The target is a carboxypeptidase regulatory-like domain-containing protein from Dokdonia, possibly a single domain of it. Its site combines strands with neighboring loops, and the binder is a nanobody of 119 residues. Every structure and outcome here comes from a prediction model, and none has been measured in an assay.

Target sequence: MRILFAIVCCAFLMSCGSDDGGETVEPVVCPTVTLAGFEIRVVNATNGNPLSGVMITAREGNIFEEVLAEVAATPGTYQGVFEREGSYVLVVELDGFQTVVTDAITVGRLNDECETLDTQNLSFSLSEL

Starting nanobody: QVQLVESGGGLVQAGGSLRLSCAASGITLSTLPVGWYRQAPGKERELVAGIFLSFNDSYYADSVKGRFTISRDNAKNTVYLQMNSLKPEDTAVYYCAADRFRSGYEVYWGQGTQVTVSS

Structure prediction before any mutation:
């Protein structure tokens, strides 16, 4: 709402009806947190237990490759590819287990004010060889 | 400057309960994996419980499952460990730790709180 009436009251401004508290529009504050493109859980398909020591490699064509880091606080979970959009194939490997190679998985950004990275939360069940 | 501070430890009879708190400053826990670890004298530090929002589940070591519950209060930037049905073998220094990625993988540790369970 425009407050044009403040001008009209200037002669006795002194008596314009209200403190003209202009609305303050707070800007959207975007978090500066760094987000992973992938957050991954790996379990043993037979017993559901988390699997530590899994090598998870994210590849985008021939131009990018990263091995994800295991999260110490939650064994069997892995994260990486921070703040990088792209289309990735994941290779999930552990000695004594069948290797999983995914189709391409897109990491994009959400349609929000901050264009937040759309972290891909995935679970893999690995079968023993 | 990141700081994690554990509290709520103490002496308790077997079968009793304690609630540990891990309050953070300089880092926001709601976006990070957080774990509770314990170390008894002469033993290696072991993970007893962990929480990572992405999976909506918590991790528990077999020795504490059904007795311990990890939770968090984002408004207080605090993670809790509720410990029920305590046993003498739960006696240890309890630490919280947060995993953080910035320009490398970092783990931030608290200084620990002693839990002593008497029979």
């Amino acid at each position: 709402m425009r407050i044009l009436f403040a001008i009209v009251c200037c002669a006795f401004l002194m008596s314009c009806g209200s403190d003209d508290g202009g609305e303050t529009v707070e800007p959207v504050v975007c978090p500066t947190v760094t987000l992973a493109g992938f957050e991954i859980r790996v379990v043993n398909a037979t017993n559901g237990n988390p699997l530590s020591g899994v090598m998870i490699t994210a590849r985008e064509g021939n131009i990018f490759e990263e091995v994800l880091a295991e999260v110490a606080a939650t064994p069997g979970t892995y994260q990486g590819v921070f703040e990088r959009e792209g289309s990735y194939v994941l290779v999930v490997e552990l000695d004594g287990f069948q290797t999983v190679v995914t189709d391409a998985i897109t990491v994009g950004r959400l349609n929000d004010e901050c264009e937040t990275l759309d972290t891909q939360n995935l679970s893999f069940s690995l079968s023993e060889l | 400057q990141v700081q994690l501070v554990e509290s709520g430890g103490g002496l308790v009879q077997a079968g009793g309960s304690l609630r540990l708190s891990c309050a953070a400053s300089g880092i926001t826990l709601s976006t990070l994996p957080v774990g509770w670890y314990r170390q008894a004298p002469g033993k290696e530090r072991e993970l007893v419980a962990g929480i990572f929002l992405s999976f909506n589940d918590s991790y528990y070591a077999d020795s504490v499952k059904g007795r311990f519950t990890i939770s968090r209060d984002n408004a207080k930037n605090t993670v809790y460990l509720q410990m029920n049905s305590l046993k003498p073998e739960d006696t240890a220094v309890y630490y919280c730790a947060a995993d953080r990625f910035r320009s490398g993988y970092e783990v931030y540790w608290g200084q620990g709180t002693q839990v002593t369970v008497s029979s």

Numbering runs sequentially along each chain, without an antibody scheme. At the start, the binder's CDR2 lies against the target's strands around E39 and T77, its CDR3 reaches target A72, Q79 and F82, and its CDR1 and framework meet the target loop from V71 to P75. Each design edits the baseline, meaning the best design so far, and is compared with it.

What happens if CDR3 takes two edits, R to S at position 102 and Y to F at position 105?

Prediction: Computed binding goes down. Binder R102 has no steady contact beforehand, and Y105 only grazes target E70 and A72. The edited nanobody has no reliable pose, and such sparse contacts do not explain why. The starting design remains the baseline.

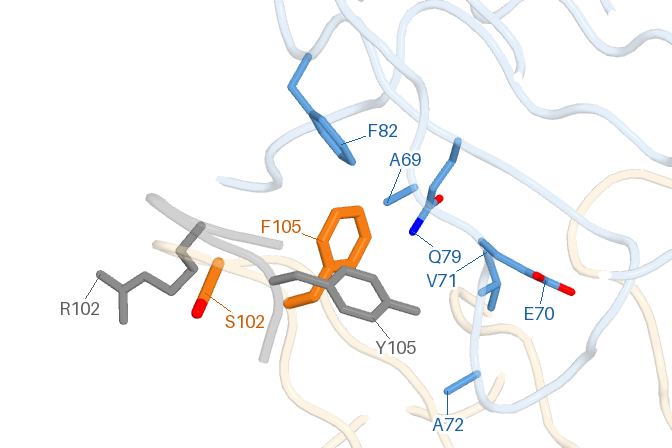
R to S at 102 and Y to F at 105 are shown with target E70, A72 and F82, with old side chains gray, new ones orange and target residues blue. The close-ups each come from a single predicted structure, whose polar contacts are dashed; the text goes by what most predictions agree on, which may be fewer bonds.

How does the design fare with S to Y at position 54 and F to H at position 55, both in CDR2?

Prediction: It underperforms in silico by a wide margin, with no dependable pose. In the baseline, binder S54 hydrogen bonds to target E39 and N121, while F55 rests against E39, I40, R41 and T77. Tyrosine may be too bulky for serine's place, and histidine is more polar than phenylalanine, but the two effects cannot be separated.

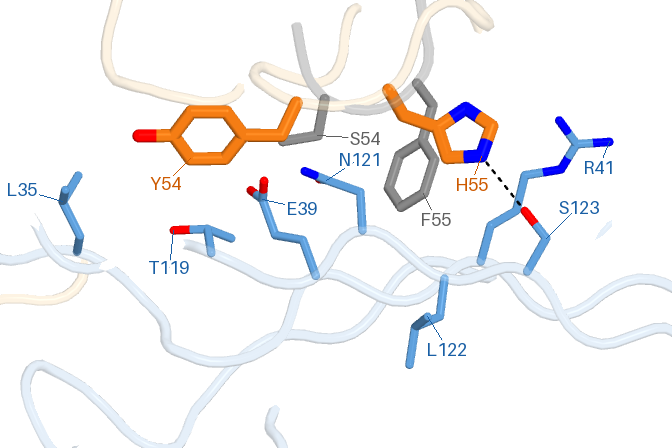
S to Y at 54 and F to H at 55 are shown with target E39, R41 and N121.

What about F to Q at position 52 and L to G at position 53, in the same loop?

Prediction: This is a large predicted gain, and both edits enter the baseline. Binder F52 lies against target E39, V71, T74 and T77, whereas Q52 keeps only the two threonines, whose hydroxyls may suit a polar neighbor. L53 has no steady contact, and G53 just brushes E39.

The surrounding contacts shift too. Binder Y105 now meets target A69 and hydrogen bonds to the backbone of Q79, and F55 trades T77 for N121. The hydrogen bonds from binder S54 to N121 and from D99 to the A72 backbone disappear. A slimmer, more flexible CDR2 may let the nanobody settle differently, though neither edit can take the credit alone.

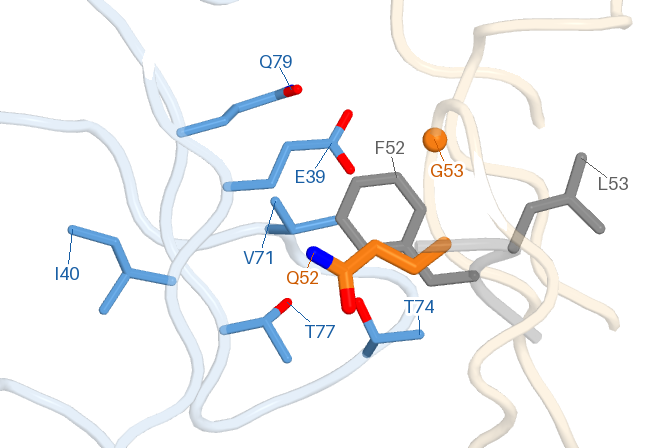
F to Q at 52 and L to G at 53 are shown with target E39, V71, T74 and T77.

What does Y to D at position 105 do in CDR3?

Prediction: The edit is computed to be unfavorable. Binder Y105 lies against target A69 and F82 and hydrogen bonds to the Q79 backbone, while D105 holds no steady contact. A short, charged side chain probably cannot replace the ring's reach and surface. New hydrogen bonds from binder Q52 to target T74 and T77, and a contact between R102 and target F82, do not make up for it.

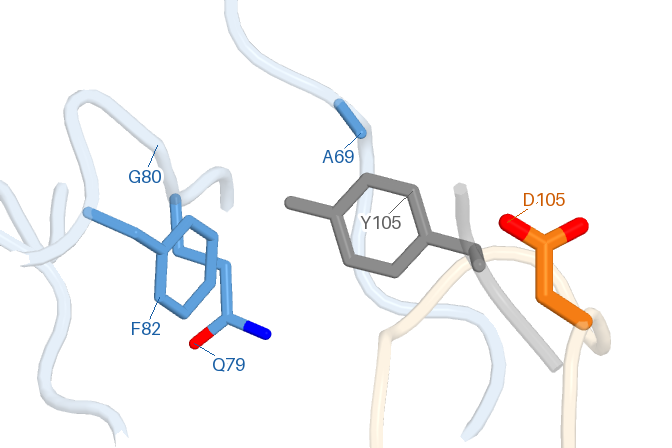
Y to D at 105 is shown with target A69, Q79 and F82.

And S to D at position 54, in CDR2?

Prediction: Computed binding goes down sharply, and no trustworthy pose emerges. Binder S54 hydrogen bonds to target E39 through both its side chain and its backbone. Aspartate would put a negative charge beside that glutamate. Together with the earlier tyrosine design, this suggests that the spot needs a small, neutral hydrogen-bond donor.

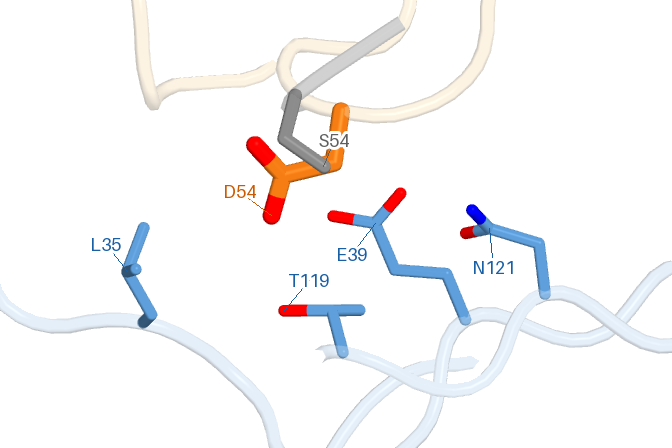
S to D at 54 is laid onto the baseline pose, with target E39, T119 and N121.

In CDR1, what follows from T to S at position 28?

Prediction: Computed binding is essentially unchanged, and the baseline stays. Binder T28 only skims target V33, and S28 makes no steady contact. The missing methyl group seems to matter little at this edge of the interface.

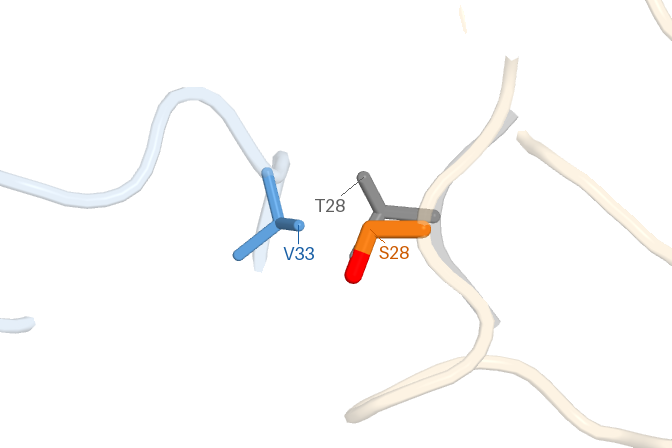
T to S at 28 is shown with target V33.

How does F to I at position 101, in CDR3, compare?

Prediction: It outperforms the baseline in silico and is carried forward. Both side chains rest on target F82, so the visible differences lie nearby. Binder D99 gains a hydrogen bond to the target's A73 backbone, and R102 reaches T34. Binder Y105 leaves F82 and moves its hydrogen bond from the backbone of Q79 to that of A72. The smaller isoleucine plausibly keeps the hydrophobic contact while letting CDR3 fit better against the target loop.

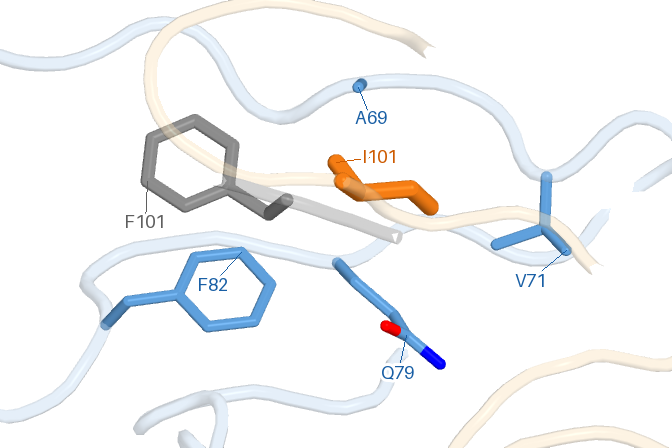
F to I at 101 is shown with target A69, V71, Q79 and F82.

Suppose I to F at position 101 comes together with R to S at position 102?

Prediction: The pair gives a predicted loss. Binder F101 still touches target F82, but S102 lacks arginine's contact with T34. The hydrogen bonds from binder D99 and Y105 to the target's A73 and A72 backbone also vanish. They arrived with isoleucine, so undoing that edit is a likely contributor, while serine's share is uncertain.

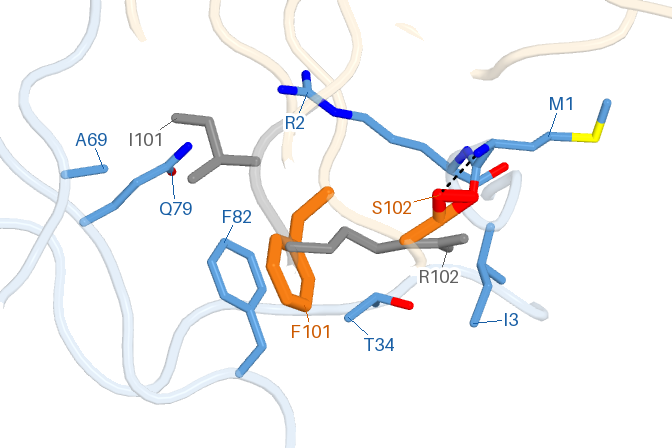
I to F at 101 and R to S at 102 are shown with target T34, Q79 and F82.

What comes of T to L at position 31 and P to V at position 33, both in CDR1?

Prediction: The design underperforms badly in silico and has no reliable pose. In the baseline, binder T31 sits against target V33 and L35, and binder P33 against target V71. Leucine adds bulk, and valine removes proline's restraint on the backbone. Either could disturb the fit, even though both are hydrophobic.

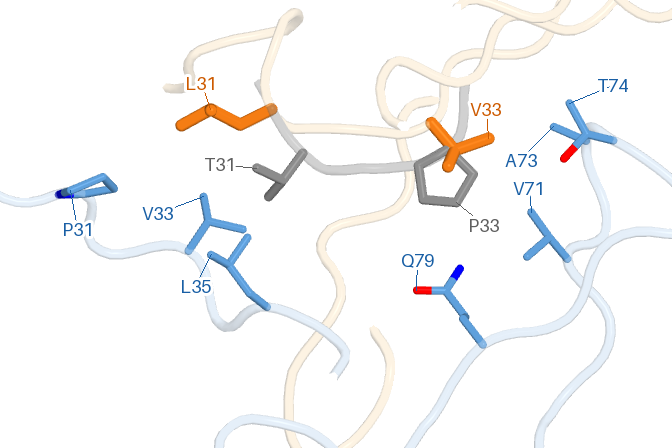
T to L at 31 and P to V at 33 are shown with target V33, L35 and V71.

What does T to Q at position 31 do by itself?

Prediction: Computed binding goes down. Binder Q31 keeps threonine's contact with target V33 but loses L35. A compact, branched side chain may fit these two hydrophobic residues better than a longer one, a reading that also suits the leucine design.

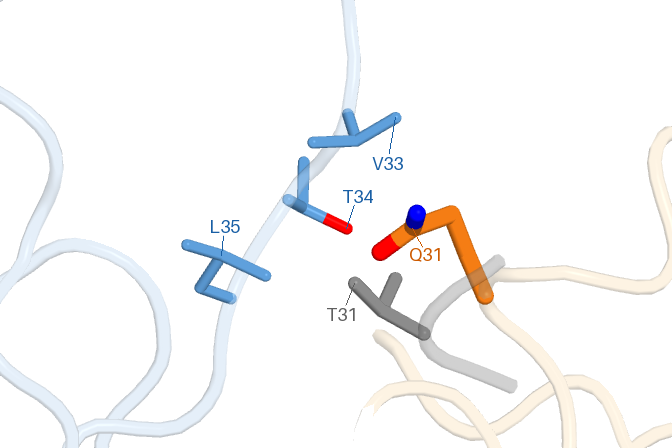
T to Q at 31 is shown with target V33, T34 and L35.

In CDR2, what is the effect of G to V at position 50 with S to G at position 58?

Prediction: The result is a large predicted loss, without a dependable pose. Binder G50 lightly touches target A73 and T74, and S58 grazes R41. Valine may crowd a space that glycine leaves open, or the new glycine may loosen the loop.

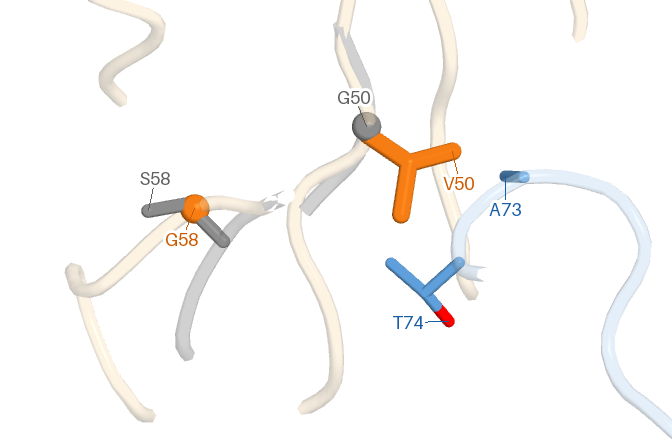
G to V at 50 and S to G at 58 are laid onto the baseline pose, with target A73 and T74.

How about G to N at position 50 with F to I at position 55?

Prediction: This combination is computed to be strongly unfavorable, and no convincing pose is found. Asparagine adds a side chain where binder G50 borders target A73 and T74, while isoleucine replaces the ring that rests on target N121. This design alone cannot tell us which matters.

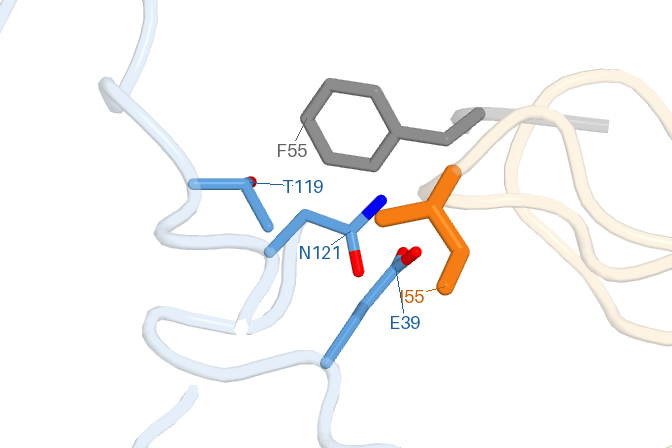
F to I at 55 is laid onto the baseline pose, with target E39, T119 and N121.

And if G to N at position 50 is paired with R to S at position 102?

Prediction: Computed binding goes down steeply, again without a reliable pose. Serine removes the long side chain with which binder R102 reaches target T34. Still, every design that replaces G50 shows a large predicted loss, whatever the second edit, which suggests there is little room for a side chain there.

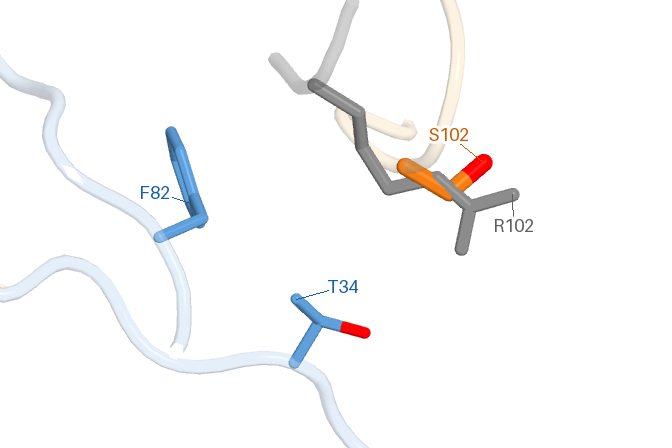
R to S at 102 is laid onto the baseline pose, with target T34 and F82.

What happens with R to F at position 102, in CDR3?

Prediction: The edit is computed to be favorable and joins the baseline. Binder F102 keeps arginine's contact with target T34 and adds F82, while D99 regains its hydrogen bond to the target's A72 backbone. The ring probably bridges T34 and F82 with nonpolar surface, which the small serine could not supply.

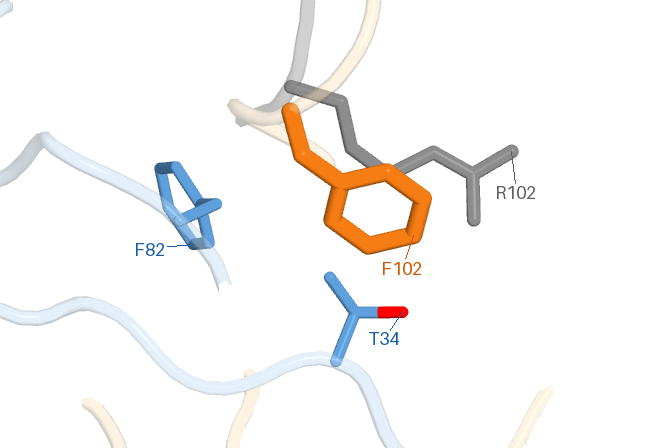
R to F at 102 is shown with target T34 and F82.

What does F to I at position 55 do alone, in CDR2?

Prediction: It performs about the same in silico, so the baseline keeps phenylalanine. Binder F55 touches target E39 and N121, and I55 keeps only N121. The ring appears dispensable here. That points to G to N at position 50 as the likelier cause of the predicted loss when the two were paired, although the baseline has since changed.

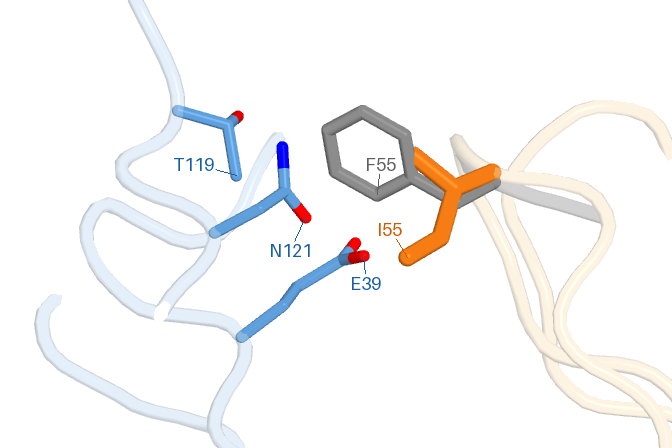
F to I at 55 is shown with target E39, T119 and N121.

The best design overall carries F to Q at position 52, L to G at position 53, F to I at position 101 and R to F at position 102. It shows a large predicted gain over the start, and its interface is modelled with confidence.

Final nanobody: QVQLVESGGGLVQAGGSLRLSCAASGITLSTLPVGWYRQAPGKERELVAGIQGSFNDSYYADSVKGRFTISRDNAKNTVYLQMNSLKPEDTAVYYCAADRIFSGYEVYWGQGTQVTVSS

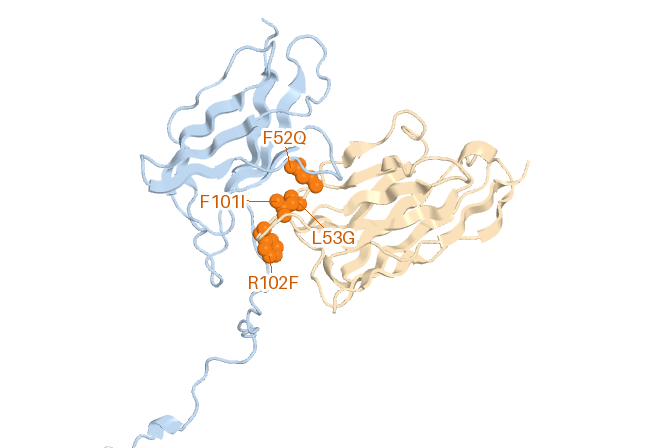
The final complex is shown with the target pale blue, the binder pale orange and the side chains that differ from the start as orange spheres.

So what does this target want from a binder? In CDR3, the predictions favor hydrophobic side chains around target F82: isoleucine at 101, which also meets Q79, and phenylalanine at 102, which also meets T34. Binder D99 and Y105 hydrogen bond to the backbone of the target loop at A72 and A73.

In CDR2, they favor Q52 and G53 as a pair, a small neutral donor at 54 facing target E39, and either phenylalanine or isoleucine at 55. In CDR1, they favor keeping compact T31 against target V33 and L35, and P33 against V71. Binder L47 and Y59, which are never edited, flank target P75.

The predictions argue against aspartate at 54 or 105 and glutamine at 31. On the less direct evidence of paired edits, they also discourage bulk at 54, serine at 102 and replacing the glycine at 50.